Problems on a binder for a FAS1-like dehydratase domain-containing protein

The surface that this binder covers is a mostly nonpolar patch with polar groups around it, formed by helices, an exposed strand and the loops between them. It belongs to a FAS1-like dehydratase domain-containing protein from Chloroflexota; the sequence shown may be one domain of it. The binder is a minibinder of 69 residues.

Target sequence: MSHSESDAGIKFDRRIIGQEVDLGSHYVSEDELVEYAKSLGETNPIYTDRSAALKGPHKRIIATPGYYTAIPLRSSPDPKIQFVSDSFSYMAGQNIQYLKHIGAGDTISARAQVTNVYKKTGRTGSLVFVERRTTYFNQENDIVLIVDSSNVRSDNQDETNGIQG
Starting binder sequence: MIIYVPAAVLKDPKEREKFAKEYGPDAVVPPPDSDKPGMSVRIAGGKIIVVFNTEEDYERFRELAPEFD

Structure prediction before any mutation:
């Protein structure tokens, strides 16, 4: 039997689903892009060397694909789910649509929404999934990235099954 | 270091086995989602591995970051 997707028994304000939240904006400096690329051990000069980047196809330093995770933005929307007990939360998956580069001099803004909340009951108990979409825009209102993410939290049912009072 | 992987590598059983031998079984799970544009990220063998869902996603990324190949 495949896992059934259900929001039965998950307590939160369901009106949050589909509501976009403005995460603010950030001016992208060359120095921060170079520092981020170097922190990853990246050596490709389109990310790290202004002179090479100016001669390249983009005519500026561009961001590495993971740079979006470092943009200082407001927190993503939190459905504030009511759990009976709680142990661990982690990212279960992420999908990135990379539509346009981010480069030095851009102002990047983002909007995010909770797209789904559901529970999967499996062999080891229940997992509650929160899916979000974050859309990143540049100063010309072009969409540059669409990030779909899934965070999961154990509802702690497998942890409490043998010790429930 | 980041490893960028076209969808074809993980869709082909022979190439998938070679990749799993090199980077470990976690590198090939989850498989590319051929019905969804984009890429996904995983950590395996001490590396950050970026897997593209379709060949079009990989080609588009190469056009945006040309020293990637």
């Amino acid at each position: 039997m495949s896992h059934s997707e259900s929001d039965a028994g998950i307590k939160f304000d369901r009106r949050i689903i589909g509501q976009e939240v403005d995460l603010g904006s950030h001016y992208v400096s060359e120095d921060e892009l170079v520092e981020y690329a170097k922190s990853l051990g990246e050596t490709n000069p389109i990310y790290t060397d202004r002179s090479a980047a100016l001669k390249g196809p983009h005519k500026r330093i561009i961001a590495t694909p993971g740079y979006y995770t470092a943009i200082p933005l407001r927190s993503s929307p939190d459905p504030k789910i009511q759990f009976v007990s709680d142990s661990f939360s982690y990212m279960a998956g992420q999908n990135i649509q990379y539509l346009k580069h981010i480069g030095a001099g851009d102002t990047i803004s983002a909007r995010a929404q909770v797209t789904n909340v559901y529970k999967k009951t499996g062999r080891t108990g229940s997992l509650v999934f929160v899916e979000r979409r974050t859309t990143y825009f540049n100063q010309e209102n072009d969409i540059v990235l669409i990030v779909d993410s899934s965070n999961v939290r154990s509802d702690n049912q497998d942890e409490t099954n043998g010790i429930q009072g | 270091m980041i490893i960028y992987v076209p969808a074809a590598v993980l869709k082909d059983p022979k190439e998938r086995e070679k990749f799993a031998k090199e980077y470990g079984p976690d590198a090939v799970v989850p498989p590319p989602d051929s019905d969804k544009p984009g890429m996904s990220v995983r950590i395996a063998g001490g590396k950050i591995i970026v897997v593209f869902n379709t060949e079009e996603d990989y080609e588009r990324f190469r056009e945006l970051a040309p020293e990637f190949d």

On the target, Leu40, Pro45, Ile46, Pro57, Pro65, Ile96 and Tyr98 supply nonpolar or aromatic surface, while Asn44, His58 and Asn95 offer hydrogen bonds. The starting binder lays its second strand along target Ile96 and sets its third helix and C-terminal tail near Pro65, His58 and Asn44. Every structure and every binding effect described here is computed, not measured. Each variant is compared with the reference, the best design so far, which at first is the starting binder.

Q: Met39 lies in the binder's second strand. Explain what valine in place of Met39 does to the binding of the binder.
A: It is predicted to impair binding, by a plain margin. In the reference, Met39 pairs backbone to backbone with target Ile96 and its side chain rests on Ile96 and Tyr98. The variant's pose is too uncertain to show which contacts survive. Valine is also nonpolar but smaller, so it may cover less of this surface. The reference is unchanged.

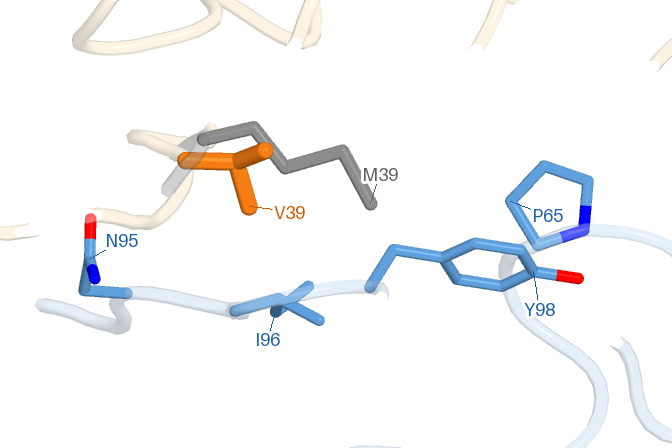
Close-up of valine in place of Met39, laid onto the earlier design's pose, with the old side chain gray, the new one orange and target residues Pro65, Asn95, Ile96 and Tyr98 blue. Here and below, any dashes link polar atoms that lie close in one sampled model; a bond that most other predictions lack is treated as absent in the text.

Q: Leu64 lies in the binder's third helix. Would you expect glutamine in place of Leu64 to help this binder engage the target?
A: No, it is predicted to hinder engagement, plainly though not drastically. Leu64 gives a backbone hydrogen bond to target His58, and the variant's pose is too unsure to say whether that bond remains. Glutamine swaps a nonpolar side chain for a polar one, which probably suits this position less. The reference stays as it is.

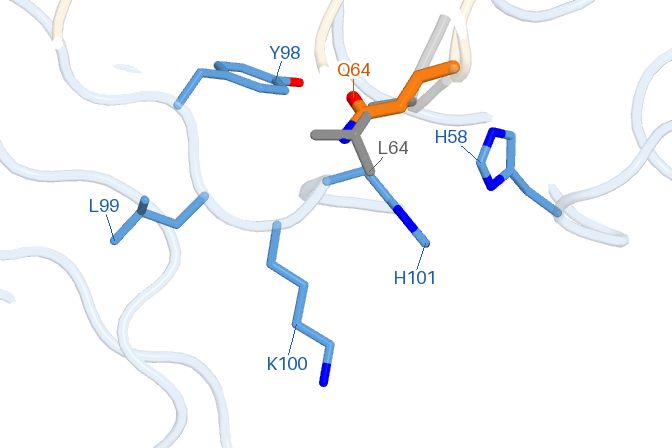
Close-up of glutamine in place of Leu64, laid onto the earlier design's pose, with target residues His58, Tyr98, Leu99, Lys100 and His101.

Q: Phe68 is in the C-terminal tail, next to the binder's last residue. Would you be able to tell me whether leucine in place of Phe68 damages the interface between this binder and the target?
A: No, it likely benefits binding, and the predicted gain is large. Phe68 has no lasting contact with the target. Leu68 nestles against target Pro45, Ile46, Ala52 and Gly56, and its backbone hydrogen-bonds to Asn44. Nearby, Pro66 gains a backbone bond to Asn44 and contact with Ile46, while Glu67 loses its bond to Asn44. The smaller nonpolar side chain probably fits this nonpolar patch better. Leu68 is carried forward in the new reference.

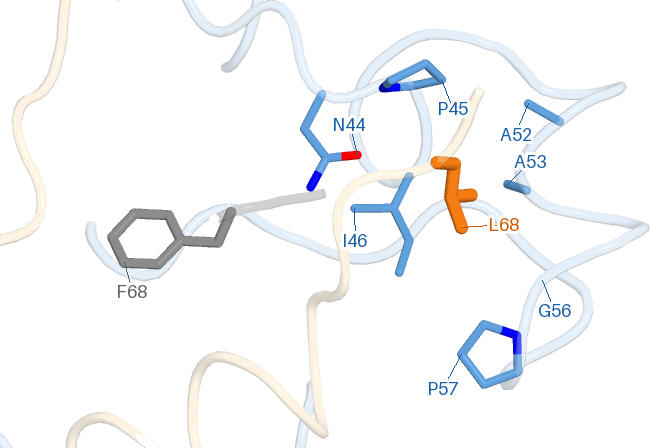
Close-up of leucine in place of Phe68, the old binder laid onto the new pose, with target residues Asn44, Pro45, Ile46, Ala52, Ala53, Gly56 and Pro57.

Q: The same strand position comes up again, now in the reference with Leu68. Does valine in place of Met39 reduce the binder's affinity for the target?
A: Yes, predicted affinity seems to decrease, this time by a large margin. Met39 still offers its backbone pairing with target Ile96 and its side-chain contact with Ile96 and Tyr98. Once more the variant has no trustworthy pose, so the contacts cannot show what fails; valine's smaller size remains a possible reason. Met39 is kept.

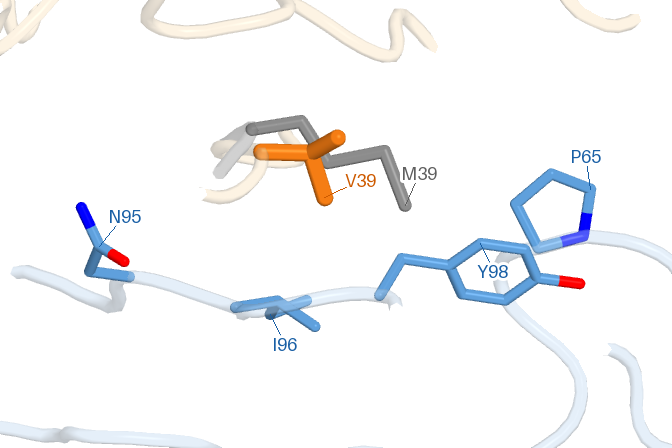
Close-up of valine in place of Met39 in the reference with Leu68, with target residues Pro65, Asn95, Ile96 and Tyr98.

Q: Ile48 lies in the binder's third strand. Assess whether the variant with arginine in place of Ile48 is likely to gain or lose affinity for the target.
A: It is likely to lose affinity, with a large predicted drop. Ile48 rests on target Leu40. Arg48 gives up that contact for a hydrogen bond to Tyr36, and small gains by Ile2 on Thr64 and Val41 on Ile96 do not rescue the variant. A long, positively charged side chain seems a poor match here, even with a new hydrogen bond. Ile48 stays for now.

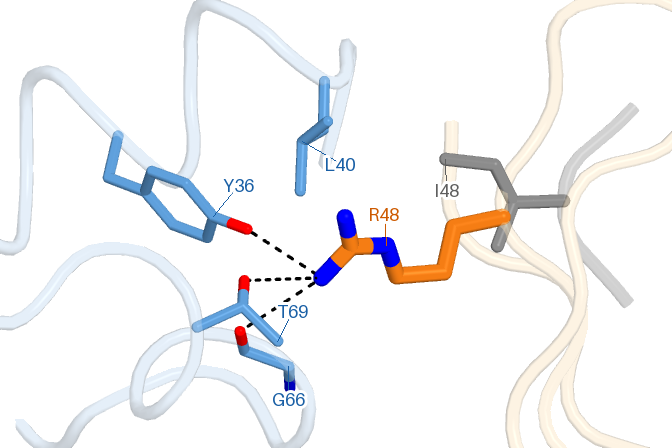
Close-up of arginine in place of Ile48, with target residues Tyr36, Leu40, Gly66 and Thr69.

Q: Is binding to the target enhanced by the variant with glutamate in place of Ile48?
A: Yes, predicted binding is enhanced, and by a large margin. Glu48 keeps the contact with target Leu40, adds contact with Pro65 and Gly66, and its side chain hydrogen-bonds to Tyr36, Thr64 and the backbone of Gly66. At the binder's N-terminus, Met1 pairs with Gly41 and the Ile2 backbone bonds to Glu42, while Ile2 trades Leu40 for Tyr47 and Tyr4 loses a bond to Glu42. A negatively charged side chain able to hydrogen-bond probably suits the polar groups here. Glu48 joins Leu68 in the reference.

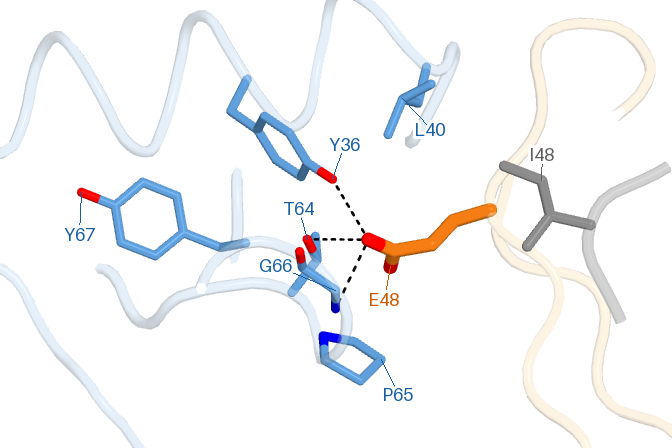
Close-up of glutamate in place of Ile48, with target residues Tyr36, Leu40, Thr64, Pro65, Gly66 and Tyr67.

Q: Lys36 lies in the loop before the second strand. Explain what tyrosine in place of Lys36 does to the binding of the binder.
A: It is predicted to impair binding, by a plain margin. Lys36 rests on target Asn95, whereas Tyr36 of the binder finds no lasting partner. Leu68, far along the chain, also loses its backbone bond to Asn44 and its contact with Gly56. A bulky aromatic ring may simply not settle beside polar Asn95. Lys36 is retained.

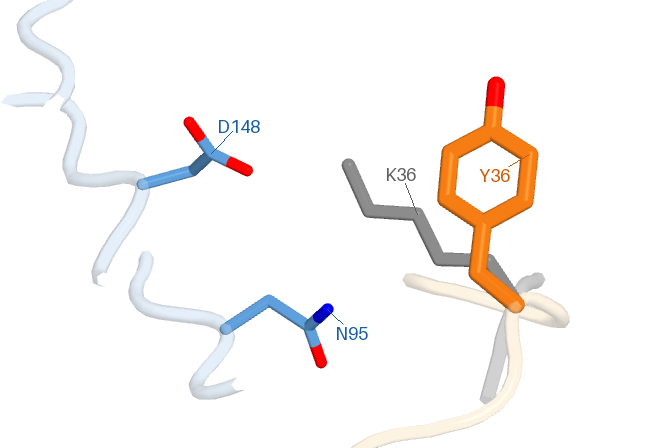
Close-up of tyrosine in place of Lys36, with target residues Asn95 and Asp148.

Q: Lys47 opens the binder's third strand. Would you expect arginine in place of Lys47 to help this binder engage the target?
A: No, predicted engagement seems unaffected. Lysine and arginine alike only graze target Leu40. Both are long and positively charged, so the exchange changes little where there is little contact to begin with. The reference keeps Lys47.

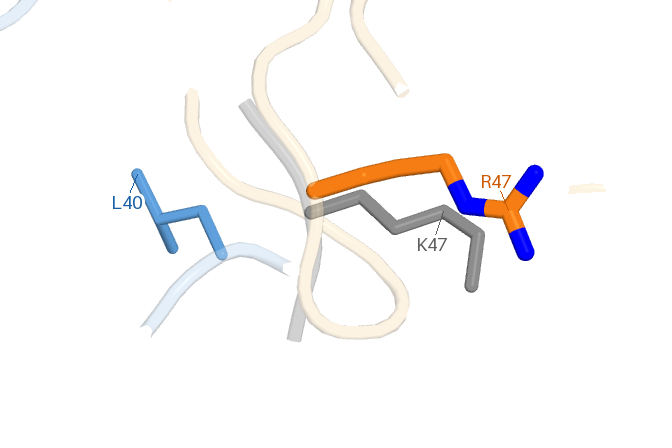
Close-up of arginine in place of Lys47, with target residue Leu40.

Q: Phe61 lies in the third helix. Would you be able to tell me whether asparagine in place of Phe61 damages the interface between this binder and the target?
A: Yes, binding likely suffers, and the predicted loss is large. Phe61 lies against target Pro65 and Tyr98; Asn61 keeps no lasting contact. Ile2, Pro66 and Glu67 also lose contacts with Glu42 and Asn44. A small polar side chain probably cannot replace an aromatic ring against proline and tyrosine. Phe61 stays.

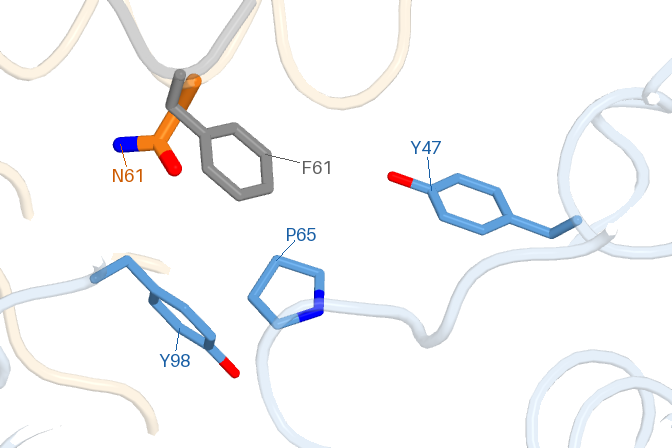
Close-up of asparagine in place of Phe61, with target residues Tyr47, Pro65 and Tyr98.

Q: Back in the loop before the second strand, does glutamine in place of Lys36 reduce the binder's affinity for the target?
A: No, predicted affinity seems steady. Gln36 touches target Asn95 more lightly than Lys36 does, and Glu48 loses its contact with Gly66, yet neither shifts the outcome noticeably. Glutamine is polar like lysine but uncharged, so a positive charge seems unnecessary here. Lys36 remains in the reference.

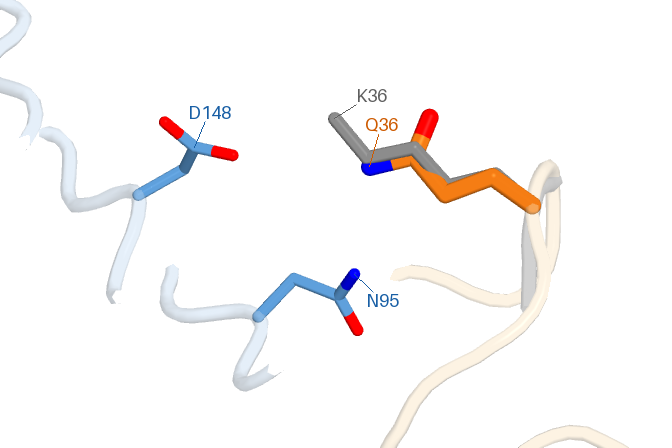
Close-up of glutamine in place of Lys36, with target residues Asn95 and Asp148.

Q: Pro30 lies in the long loop ahead of the second strand. Assess whether the variant with isoleucine in place of Pro30 is likely to gain or lose affinity for the target.
A: It is likely to lose affinity, by a plain margin. The contacts at the position itself do not explain this, since both side chains rest on target Met91 and Gly93. The losses appear in the tail, where Pro66 leaves Ile46, Glu67 leaves Asn44 and Leu68 loses its backbone bond to Asn44. How the loop and the tail are linked is unclear. Pro30 is kept.

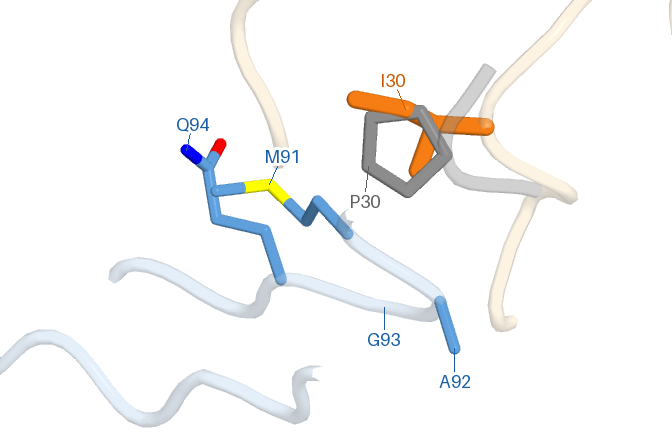
Close-up of isoleucine in place of Pro30, with target residues Met91, Ala92, Gly93 and Gln94.

Q: Is binding to the target enhanced by the variant with alanine in place of Glu48?
A: No, predicted binding is greatly diminished. Glu48's hydrogen bonds to target Tyr36, Thr64 and Gly66 vanish, as do its contacts with Leu40 and Pro65, and Ala48 makes no lasting contact. Ile2 returns to Leu40 but loses its backbone bond to Glu42 and its contacts with Tyr47 and Pro65. Alanine is too small and nonpolar to do glutamate's work, which is the likely reason. Glu48 stays.

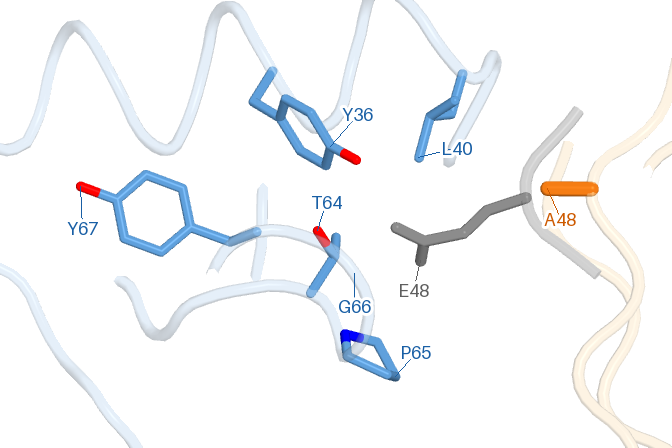
Close-up of alanine in place of Glu48, with target residues Tyr36, Leu40, Thr64, Pro65, Gly66 and Tyr67.

Q: Gly46 sits in the turn between the second and third strands. Explain what alanine in place of Gly46 does to the binding of the binder.
A: It is predicted to impair binding, by a plain margin. Gly46 only brushes target Ser39 and Leu40, and Ala46 loses even that. Elsewhere, Met1 loses its backbone pairing with Gly41, and Pro30 its contacts with Met91 and Gly93. Even one added methyl group may be unwelcome in this turn. Gly46 is retained.

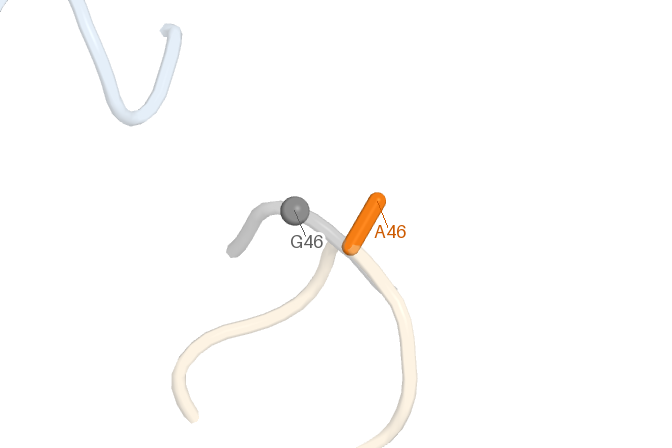
Close-up of alanine in place of Gly46, where no target residue is close enough to be drawn.

Q: Would you expect leucine in place of Gly46 to help this binder engage the target?
A: No, it is predicted to hinder engagement, again by a plain margin. Despite its larger nonpolar side chain, Leu46 gains no lasting contact with the target. Met1 loses its pairing with Gly41, and Ile2 its backbone bond to Glu42 and its contact with Tyr47. As with alanine, added bulk is the likely problem. The reference keeps Gly46.

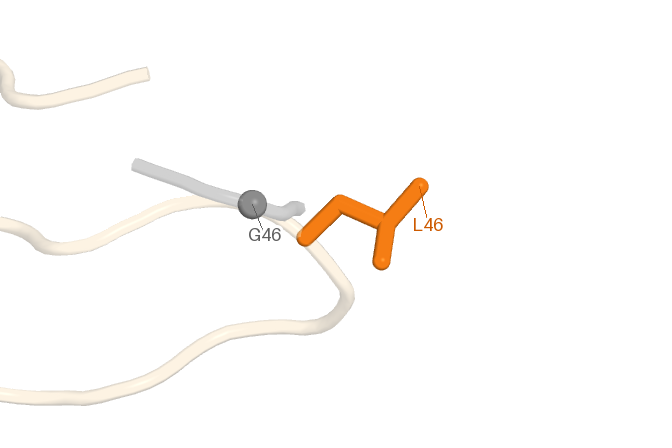
Close-up of leucine in place of Gly46, where no target residue is close enough to be drawn.

Q: Glu67 is in the C-terminal tail. Would you be able to tell me whether aspartate in place of Glu67 damages the interface between this binder and the target?
A: No, binding likely holds at about the same predicted level. Glu67 rests against target Asn44, while Asp67 hydrogen-bonds to it. Both side chains are negatively charged and both reach the same partner, which may be why the exchange matters little. Glu67 stays.

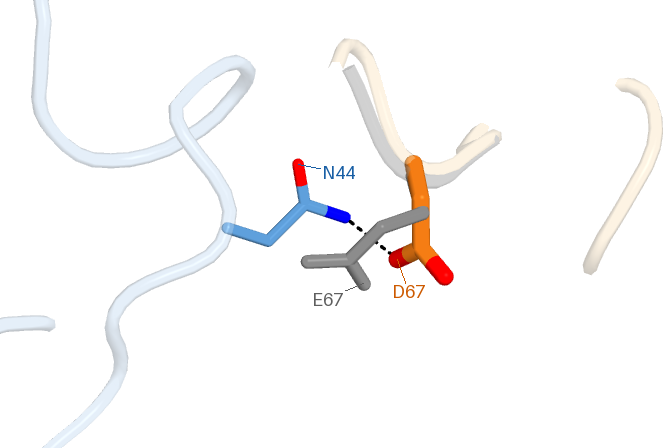
Close-up of aspartate in place of Glu67, with target residue Asn44.

Q: Val41 lies in the second strand. Does serine in place of Val41 reduce the binder's affinity for the target?
A: Yes, predicted affinity seems to decrease, and by a large margin. Val41 covers target Pro65 and Ile96 and gives a backbone bond to Gln94; Ser41 only grazes Gln94. Ile2 also loses its contacts with Glu42 and Tyr47, though it regains Leu40, and Tyr4 gains Pro65. A small polar side chain is probably a poor cover for proline and isoleucine. Val41 is kept.

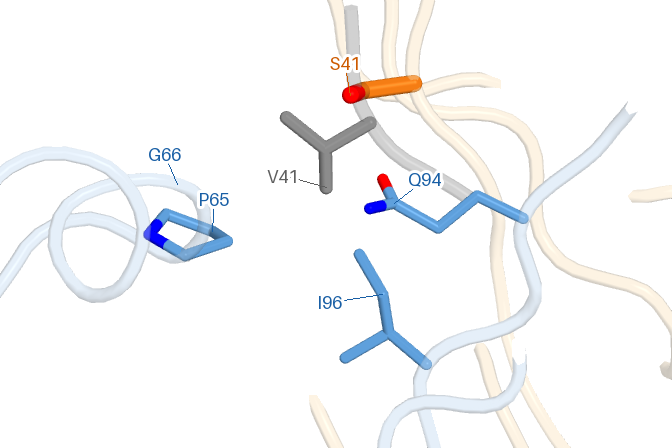
Close-up of serine in place of Val41, with target residues Pro65, Gly66, Gln94 and Ile96.

Q: Assess whether the variant with leucine in place of Pro30, in the long loop, is likely to gain or lose affinity for the target.
A: It is likely to lose affinity, with a large predicted drop. Leu30 forfeits the contacts with target Met91 and Gly93. Lys36 also leaves Asn95, Ser40 leaves Gln94 and Glu48 leaves Gly66. Leucine is as nonpolar as proline, so nonpolar character alone does not seem to be enough here; proline's rigidity may matter. Pro30 remains.

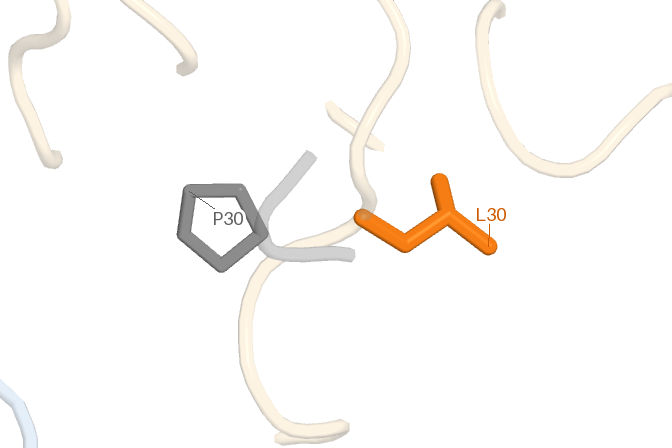
Close-up of leucine in place of Pro30, the old binder laid onto the new pose, where no target residue is close enough to be drawn.

The best design overall is therefore the starting binder with two substitutions, leucine in place of Phe68 and glutamate in place of Ile48. Its predicted binding is far better than the starting binder's, and its modelled interface is confident.

Final binder sequence: MIIYVPAAVLKDPKEREKFAKEYGPDAVVPPPDSDKPGMSVRIAGGKEIVVFNTEEDYERFRELAPELD

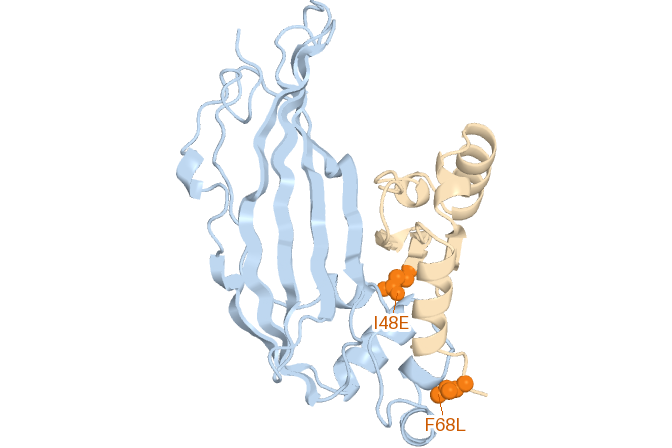
The whole final complex, with the target pale blue, the binder pale orange and the side chains that differ from the start shown as orange spheres.

What does this target want from a binder? The predictions favor nonpolar side chains over its nonpolar patches: Val41 against target Pro65 and Ile96, aromatic Phe61 against Pro65 and Tyr98, and Leu68 by Pro45 and Ile46, where leucine does better than phenylalanine. They favor glutamate at position 48, facing Tyr36, Thr64 and Gly66; isoleucine, arginine and alanine all fare worse there. Met39 and Leu64 are best left alone, though uncertain poses hide the reason. Pro30 is preferred to isoleucine or leucine, and Gly46 to any side chain tried. At position 36, lysine and glutamine serve equally beside Asn95, but tyrosine does not. Arginine for Lys47 and aspartate for Glu67 are tolerated, so a long positive side chain at 47 and a negative one at 67 appear sufficient. The predictions advise against small polar residues at 41 and 61, a positive charge at 48 and added bulk at 46.